# Side-chain swaps in an antibody Fv against a methionine sulfoxide reductase

A loop tryptophan, with histidines and a cysteine nearby, marks the binding site on this bacterial peptide-methionine (R)-S-oxide reductase. The structures and binding effects here were model predictions, so experiments might show something different.

Target, possibly one domain of the protein: MSNDLTEEQKNILYNSGTEMPGTSNLLDEKRSGTYVSADKGLPVFRSETKFESGTGWPSFYDVNKENIIIKEDTSHGMIRKEILSKEGEHLGHVFNDGPNPTGLRYCINGLSLKFIPDED

Starting Fv: VH: EVQLVESGGGLVQPGGSLRLSCAASGYNFIFGRMNWVRQAPGKGLEWVGWINPYSGTTTYAADFKRRFTFSLDTSKSTAYLQMNSLRAEDTAVYYCAKYIAPSPEGPIKLQVWGQGTLVTVSS VL: DIQMTQSPSSLSASVGDRVTITCSASQDVRSLLNWYQQKPGKAPKVLIYFADKLHSGVPSRFSGSGSGTDFTLTISSLQPEDFATYYCQQSNDYPYTFGQGTKVEIK

Computed backbone of the complex, before any changes:
Amino acid sequence: MSNDLTEEQKNILYNSGTEMPGTSNLLDEKRSGTYVSADKGLPVFRSETKFESGTGWPSFYDVNKENIIIKEDTSHGMIRKEILSKEGEHLGHVFNDGPNPTGLRYCINGLSLKFIPDED
Amino acid sequence: EVQLVESGGGLVQPGGSLRLSCAASGYNFIFGRMNWVRQAPGKGLEWVGWINPYSGTTTYAADFKRRFTFSLDTSKSTAYLQMNSLRAEDTAVYYCAKYIAPSPEGPIKLQVWGQGTLVTVSS
Amino acid sequence: DIQMTQSPSSLSASVGDRVTITCSASQDVRSLLNWYQQKPGKAPKVLIYFADKLHSGVPSRFSGSGSGTDFTLTISSLQPEDFATYYCQQSNDYPYTFGQGTKVEIK
């Protein structure tokens, strides 16, 4: 895979890990731009869809659907919808408790993403 | 089970200083931002700002950032609001409030508020 | 700063009435709008988040609607314990801002 990834990033992306809530540096990112998957660089979220959920994970109400796979996850006795990049990177999960216009909350590991600011 | 308890309020003269505490229990303190909100007597609610207990980063409403400072003692699971150069219009009940989220597998678990501590600024 | 304006500032209603409170934002806040209930001498409690999502443990007689700049809190059948002041609050942009409040009195 990429030699640029930390071991924690690899665990999240390829072992379905979850970062501790509150720890992502992307929680405070407010600039206009695109969130790409951390290894493959696929554009998956736009800053305009990012919102404060209070959960401690980066949260988005919409996604670039062309670049993701949604997979049912029944681990730990729960039914959740896992979000992967189309290249197999684990990003997080989606829930139906988010804001309009979609009603969705993509609850995403910040370590599964890199932020690319728009040029201004 | 999750509790926030504010303390440190009291009577202070204009120009004085006061430090409020928000002691947290029943969850891991580093999870989620700690918000401060105030309410002047007979008035509405006013957001002061928040601190991220993990990173120490802060955001203040503009009116407060020169005179108010957030800080933490993670070993005591406590957030602090240092208020300096106090004015009569700072008289209010001060609340701390925190979102408590479930794991990423669950629905949003919701805000917890303390009971508030009264700050009175008068000569 | 985004200004939040509630209407009415106060109202009186009977048990069983349908009560409607509105909140207007000076700018688009998407659906990032919360509703709080506050009883005298108590801290606020969140009722509704993201405009229309009911907080756990909140009775289903409470509901929220709206997006953009115009939002509504509805109590479908007012109960004696619903005497309180209600606040809207946007979380779209800093500083987070609250409406001025709506006092609901029960006859």
């Amino acid at each position: 895979m990429s030699n640029d990834l930390t071991e924690e990033q690899k665990n999240i992306l390829y072992n379905s890990g979850t970062e501790m809530p509150g720890t992502s540096n992307l929680l405070d990112e407010k600039r206009s731009g695109t969130y790409v998957s951390a290894d493959k660089g696929l554009p998956v979220f736009r800053s305009e869809t990012k919102f404060e959920s209070g959960t401690g994970w980066p949260s988005f109400y919409d996604v670039n659907k062309e670049n993701i796979i949604i997979k049912e996850d029944t681990s730990h006795g729960m039914i959740r919808k896992e979000i992967l990049s189309k290249e197999g990177e684990h990003l997080g999960h989606v829930f139906n408790d988010g804001p309009n216009p979609t009603g969705l909350r993509y609850c995403i590991n910040g370590l599964s993403l890199k932020f690319i600011p728009d040029e201004d | 089970e999750v509790q926030l308890v504010e303390s440190g309020g009291g009577l202070v003269q204009p120009g004085g200083s006061l430090r409020l505490s928000c002691a947290a229990s029943g969850y891991n303190f580093i999870f989620g931002r700690m918000n401060w909100v105030r309410q002047a007597p007979g008035k509405g609610l006013e957001w002061v700002g928040w601190i991220n207990p993990y990173s120490g980063t802060t955001t203040y409403a503009a009116d407060f950032k020169r005179r108010f400072t957030f800080s933490l003692d993670t070993s005591k699971s406590t957030a602090y609001l240092q208020m300096n150069s106090l004015r009569a219009e700072d008289t209010a009940v001060y609340y701390c409030a925190k979102y408590i989220a479930p794991s990423p597998e669950g629905p949003i678990k919701l805000q917890v508020w303390g009971q508030g501590t009264l700050v009175t600024v008068s000569s | 700063d985004i200004q939040m304006t509630q209407s009415p500032s106060s109202l009186s209603a009977s048990v069983g009435d349908r009560v409607t409170i509105t909140c207007s934002a000076s700018q688009d806040v998407r659906s990032l709008l919360n509703w709080y209930q506050q009883k005298p001498g108590k801290a606020p409690k969140v009722l509704i988040y993201f405009a229309d999502k009911l907080h756990s443990g909140v009775p289903s007689r409470f509901s929220g609607s709206g997006s953009g700049t115009d939002f509504t809190l509805t109590i479908s059948s007012l109960q004696p314990e619903d005497f309180a002041t209600y606040y809207c609050q946007q979380s779209n942009d800093y500083p987070y801002t609250f409406g001025q409040g709506t006092k609901v009195e029960i006859k």

Numbering runs sequentially along each chain. Binder residues carry VH or VL, and all others belong to the target. Each design was built on the running best, initially the starting Fv.

## VH tyrosine 99 to aspartate

VH Tyr99, in CDR-H3, rested against Gly54. The predicted outcome against the running best was a large loss. The variant could not be placed reliably on the target. Glycine leaves the backbone exposed for a ring to cover, which a short, charged aspartate probably could not do.

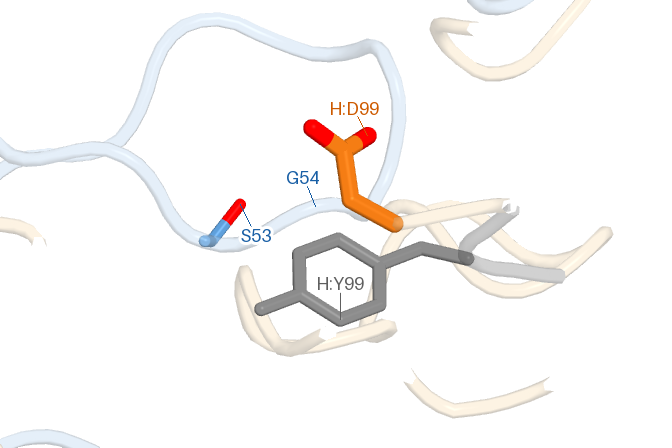
VH tyrosine 99 to aspartate, overlaid on the earlier pose near Ser53 and Gly54, with the old side chain gray, the new one orange and target residues blue. The close-ups each come from a single predicted structure, whose polar contacts are dashed; the discussion ignores those that don't recur across predictions.

## VL tyrosine 49 to aspartate and phenylalanine 50 to glutamate

VL Tyr49, in the framework, grazed Asp97, while VL Phe50 in CDR-L2 lay against Phe51, Ser53, Gly98 and Pro99. This design was predicted to be a much weaker binder than the running best. No dependable pose emerged. Losing an aromatic contact and adding negative charge near Asp97 could both have hurt.

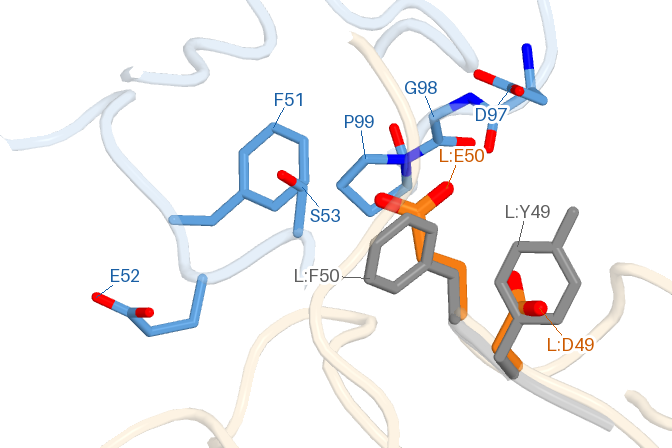
VL tyrosine 49 to aspartate and phenylalanine 50 to glutamate, overlaid on the earlier pose near Phe51, Asp97 and Pro99.

## VH glycine 106 to tryptophan and isoleucine 108 to arginine

In CDR-H3, VH Gly106 made a backbone hydrogen bond to Arg105. VH Ile108 made one to Asp97 and also touched Thr55 and Arg105. The computed binding outlook was negative. The pose was uncertain, but tryptophan may have crowded the loop, or the new arginine may have repelled Arg105.

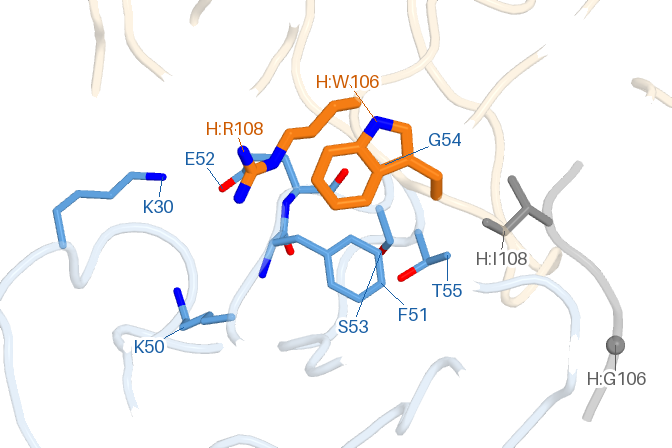
VH glycine 106 to tryptophan and isoleucine 108 to arginine, overlaid on the earlier pose near Phe51, Glu52 and Thr55.

## VL serine 31 to asparagine

VL Ser31, in CDR-L1, sat against Asn100. With asparagine there, the complex was predicted to form far less readily. The design had no trustworthy pose, leaving no contacts to explain why so modest a swap cost so much.

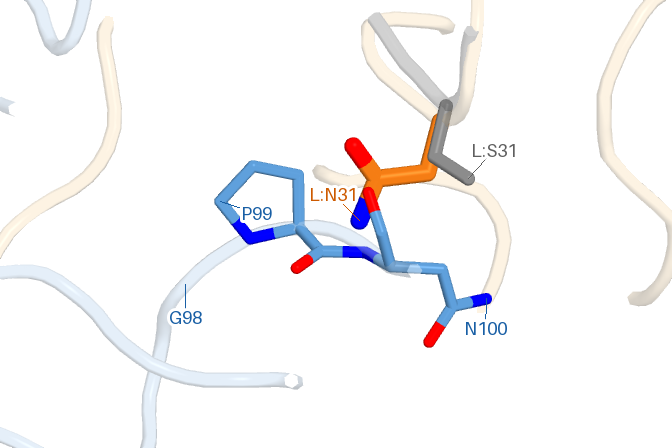
VL serine 31 to asparagine, overlaid on the earlier pose near Gly98, Pro99 and Asn100.

## VH asparagine 52 to aspartate

VH Asn52, in CDR-H2, hydrogen-bonded to the backbone of Gly22. The variant's predicted binding was judged far worse. Its placement was unresolved. Aspartate keeps the shape of asparagine but cannot donate a side-chain hydrogen bond, and its charge may also have been unwelcome near Asp28.

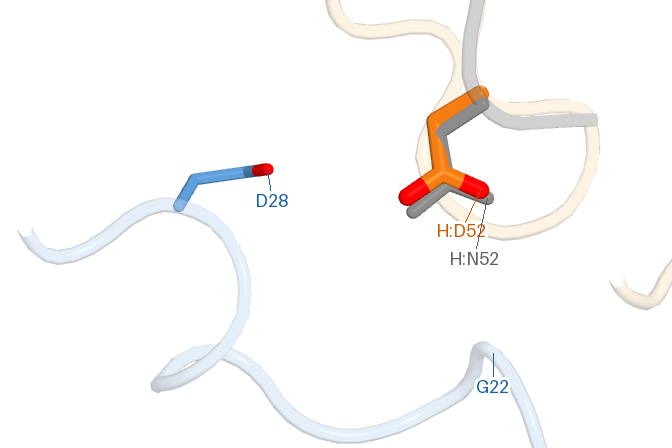
VH asparagine 52 to aspartate, overlaid on the earlier pose near Gly22 and Asp28.

## VL serine 31 to leucine

This swap put a nonpolar side chain where VL Ser31 touched Asn100. The modelled outcome was a large loss. No reliable pose was found, so the cause remained unclear, though added hydrophobicity alone was apparently not enough.

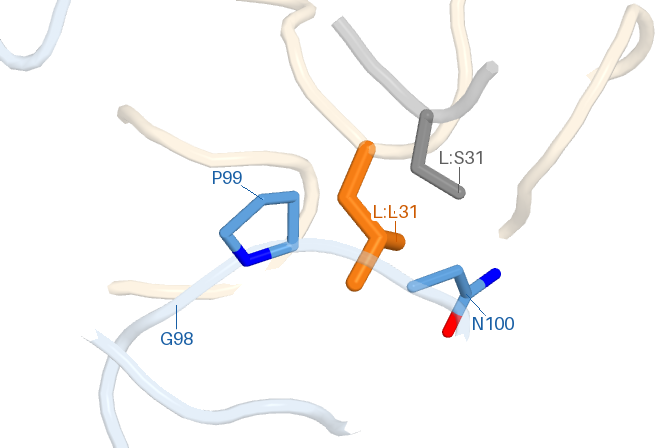
VL serine 31 to leucine, with Gly98, Pro99 and Asn100.

## VL serine 31 to isoleucine

Isoleucine, which branches closer to the backbone, replaced the same serine beside Asn100. Versus the running best, it was predicted to give a much weaker binder. Again the pose was unsettled. Polar and aliphatic replacements had fared alike, so polarity did not seem to be the explanation.

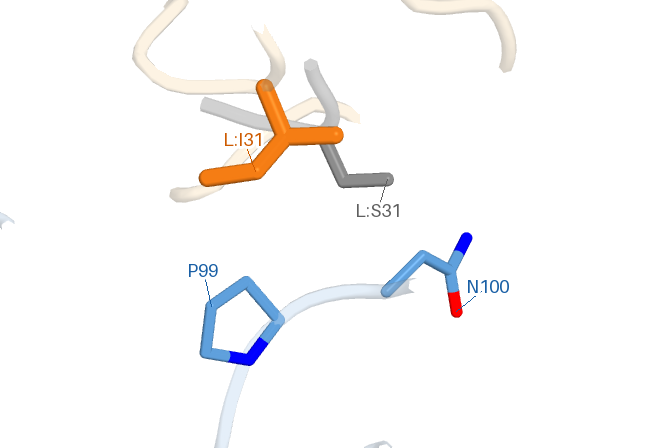
VL serine 31 to isoleucine, with Pro99 and Asn100.

## VH serine 103 to tryptophan and VL serine 31 to phenylalanine

VH Ser103, in CDR-H3, only brushed Trp57, and VL Ser31 touched Asn100. The predicted binding outlook was strongly positive, and this design became the running best.

VH Trp103 spread across Thr18, Glu19, Met20, Pro21 and Trp57, hydrogen-bonding to the backbone of Thr18 and Glu19. VL Phe31 met Phe51, Tyr61 and Pro99. Both rings probably covered surface that serine could not reach, since flat aromatics suit prolines and other rings. Neither swap was tried alone, so the credit could not be divided.

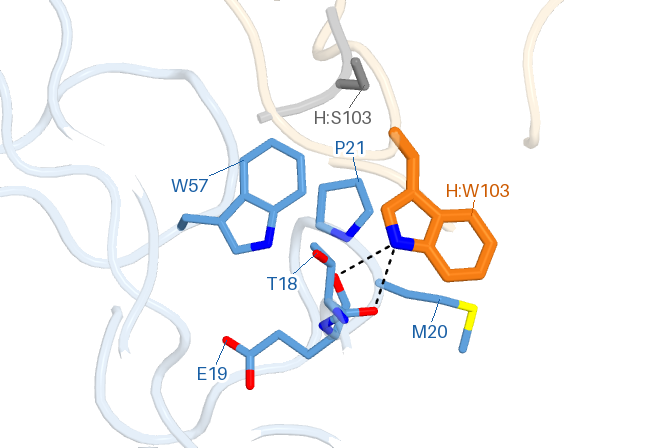
VH serine 103 to tryptophan, with Thr18, Glu19, Met20, Pro21 and Trp57.

## VH serine 55 to arginine

VH Ser55, in CDR-H2, had no lasting contact with the target. With arginine there, the complex was predicted to form more readily, and the swap joined the running best.

VH Arg55 hydrogen-bonded to the backbone of Thr23 and lay along Ser24 and Asn25. Its reach, and perhaps its charge near Asp28, probably suited this polar edge. Nearby, VH Arg33 bonded to the Leu27 backbone, VH Thr57 bonded to Asp28, and VH Trp50 met Glu52. VL Phe31 left Phe51 and Tyr61, suggesting that those contacts were dispensable.

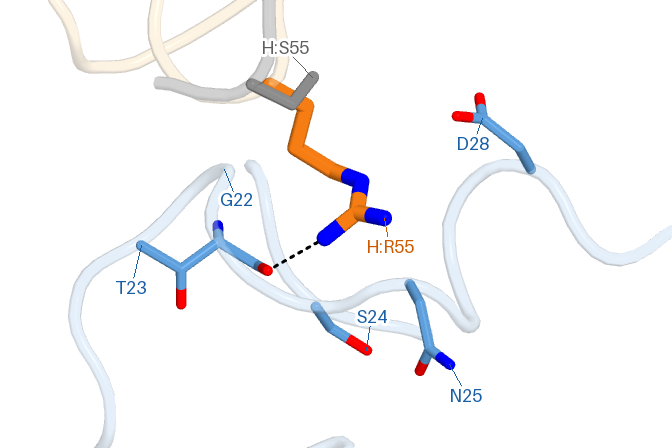
VH serine 55 to arginine, with Thr23, Ser24, Asn25 and Asp28.

## VH glutamate 105 to glycine and isoleucine 108 to proline

VH Glu105 lay against Thr18, Trp57, His93 and Cys107, hydrogen-bonding to His93 and, through the backbone, to Arg80. VH Ile108 touched Arg105 and kept its backbone bond to Asp97. This variant's computed binding was judged far worse than that of the running best.

VH Gly105 merely skimmed Phe95 and Arg105, and VH Pro108 touched only Thr55. Glycine has no side chain to fill the pocket and proline has no backbone NH to donate, so either swap could have loosened CDR-H3.

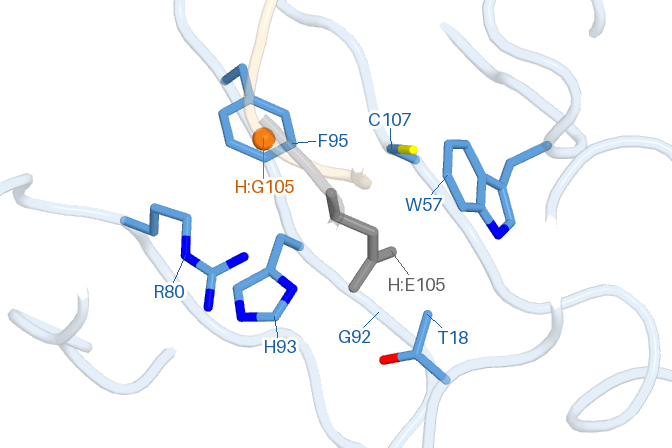
VH glutamate 105 to glycine, with Thr18, Trp57, Arg80, His93 and Cys107.

## VH glycine 106 to leucine

VH Gly106 still held its backbone bond to Arg105. The predicted outcome for leucine was a large loss. VH Leu106 reached Phe95, but the bond disappeared, as did the contact between VH Ala101 and Pro21. The loop probably needed glycine's small size or backbone freedom, consistent with the earlier design carrying tryptophan here.

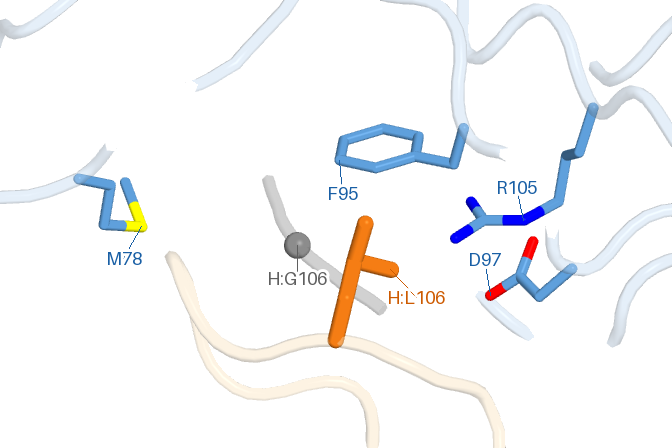
VH glycine 106 to leucine, with Met78, Phe95, Asp97 and Arg105.

## VH proline 107 to methionine

VH Pro107 had only glancing contact with Phe95, Asp97 and Arg105. Versus the running best, the methionine variant was predicted to be the weaker binder. VH Met107 settled against Met78 and Phe95, and VH Trp103 gained backbone bonds, but VH Pro102 and VH Glu105 lost touch with Trp57. Proline may have mattered mainly for shaping the loop.

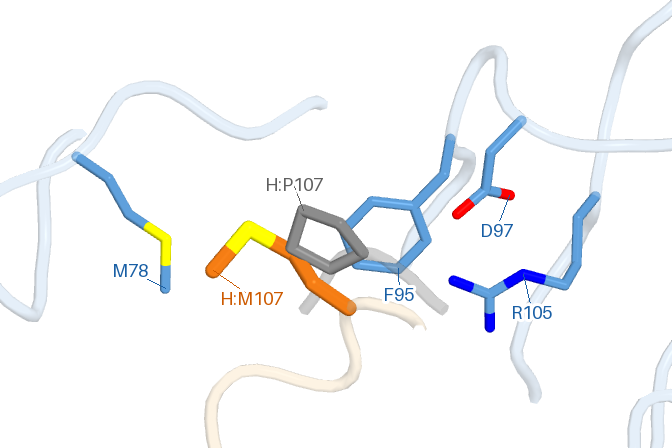
VH proline 107 to methionine, with Met78, Phe95, Asp97 and Arg105.

## VH tyrosine 54 to leucine and VL arginine 30 to lysine

VH Tyr54, in CDR-H2, leaned on Thr23. VL Arg30, in CDR-L1, hydrogen-bonded to the backbone of Glu48 and Lys50. The modelled binding outlook was strongly negative.

VH Leu54 touched Met20, Gly22 and Thr23, but VL Lys30 found no steady partner, and the neighboring VH bonds to Leu27 and Asp28 vanished. Lysine keeps the charge but lacks arginine's broad array of donors. That may have mattered, although the leucine could also have been responsible.

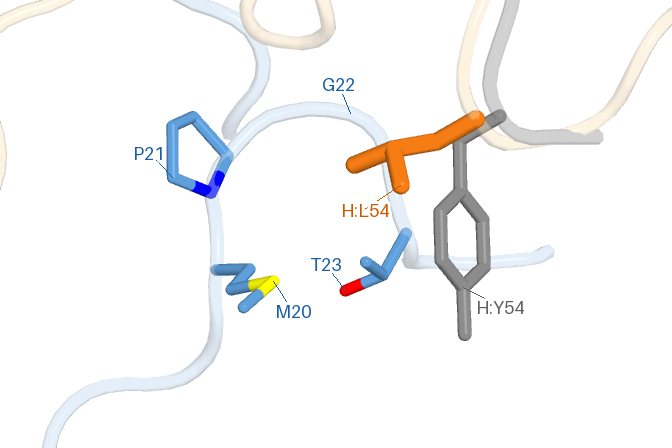
VH tyrosine 54 to leucine, with Met20, Pro21, Gly22 and Thr23.

## VH arginine 55 to tyrosine

VH Arg55 bonded to the Thr23 backbone and ran along Ser24 and Asn25. With tyrosine, the complex was expected to form far less readily. VH Tyr55 kept the bond to Thr23 but missed Ser24 and Asn25, and the nearby bonds to Leu27 and Asp28 were lost. A long, flexible, positive side chain seemed to offer something that neither serine nor tyrosine could.

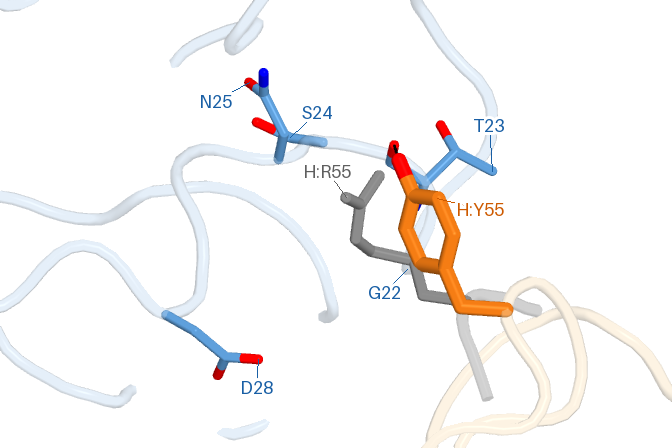
VH arginine 55 to tyrosine, with Thr23, Ser24, Asn25 and Asp28.

## VH asparagine 52 to tyrosine and VL tyrosine 49 to tryptophan

VH Asn52 bonded to the Gly22 backbone, and VL Tyr49 grazed Asp97. The variant's predicted binding was judged worse. VH Tyr52 pressed against Gly22 and Leu27 without that bond, while VL Trp49 made no consistent contact. The neighboring bonds to Leu27 and Asp28 also went. As with aspartate, losing the small amide may have hurt, though the VL swap could have contributed.

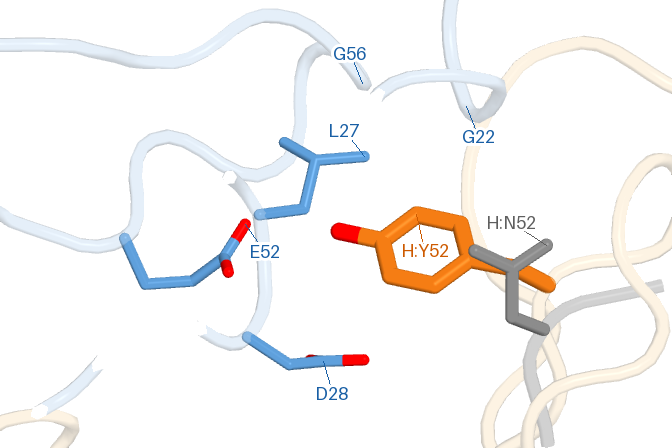
VH asparagine 52 to tyrosine, with Gly22, Leu27, Asp28 and Glu52.

## What the predictions favor on this target

The best design combined VH serine 103 to tryptophan, VL serine 31 to phenylalanine and VH serine 55 to arginine. It had a confidently modelled interface and was predicted to bind far better than the starting Fv.

Final Fv: VH: EVQLVESGGGLVQPGGSLRLSCAASGYNFIFGRMNWVRQAPGKGLEWVGWINPYRGTTTYAADFKRRFTFSLDTSKSTAYLQMNSLRAEDTAVYYCAKYIAPWPEGPIKLQVWGQGTLVTVSS VL: DIQMTQSPSSLSASVGDRVTITCSASQDVRFLLNWYQQKPGKAPKVLIYFADKLHSGVPSRFSGSGSGTDFTLTISSLQPEDFATYYCQQSNDYPYTFGQGTKVEIK

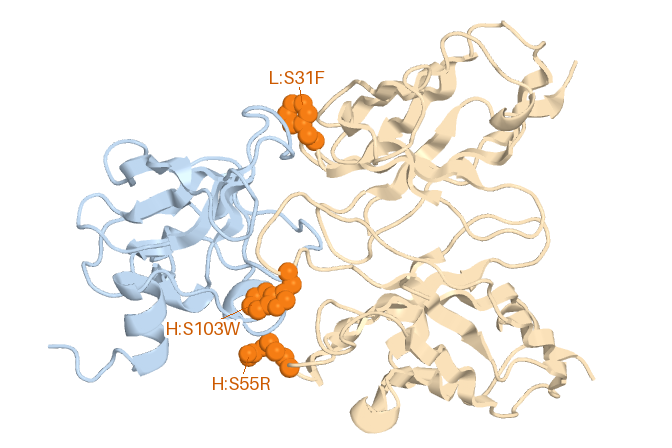
The final complex, with the target pale blue, the binder pale orange and side chains that differ from the start as orange spheres.

The predictions favored aromatic cover for the target's loops: VH Tyr99 on Gly54, VH Trp103 between Pro21 and Trp57, VL Phe50 on Phe51 and Pro99, and VL Phe31, which ended up on Asn100 and Pro101. Only VH Tyr99 was supported by a single swap.

Along the polar edge from Gly22 to Asp28, they favored hydrogen-bond donors of the right length, a short asparagine at VH 52 and a long arginine at VH 55. VH Arg33, with salt bridges to Asp28 and Glu52, was never varied. In CDR-H3 they favored keeping VH Gly106 and VH Pro107, apparently for loop shape. Paired swaps gave weaker grounds for keeping VH Glu105, VH Ile108, VH Tyr54 and VL Arg30.

The changes to avoid, by these predictions, were new acidic residues at VH 52, VH 99 or the VL 49 and 50 pair, asparagine or a branched aliphatic residue alone at VL 31, and extra nonpolar contact gained at the cost of a backbone hydrogen bond or the shape of CDR-H3.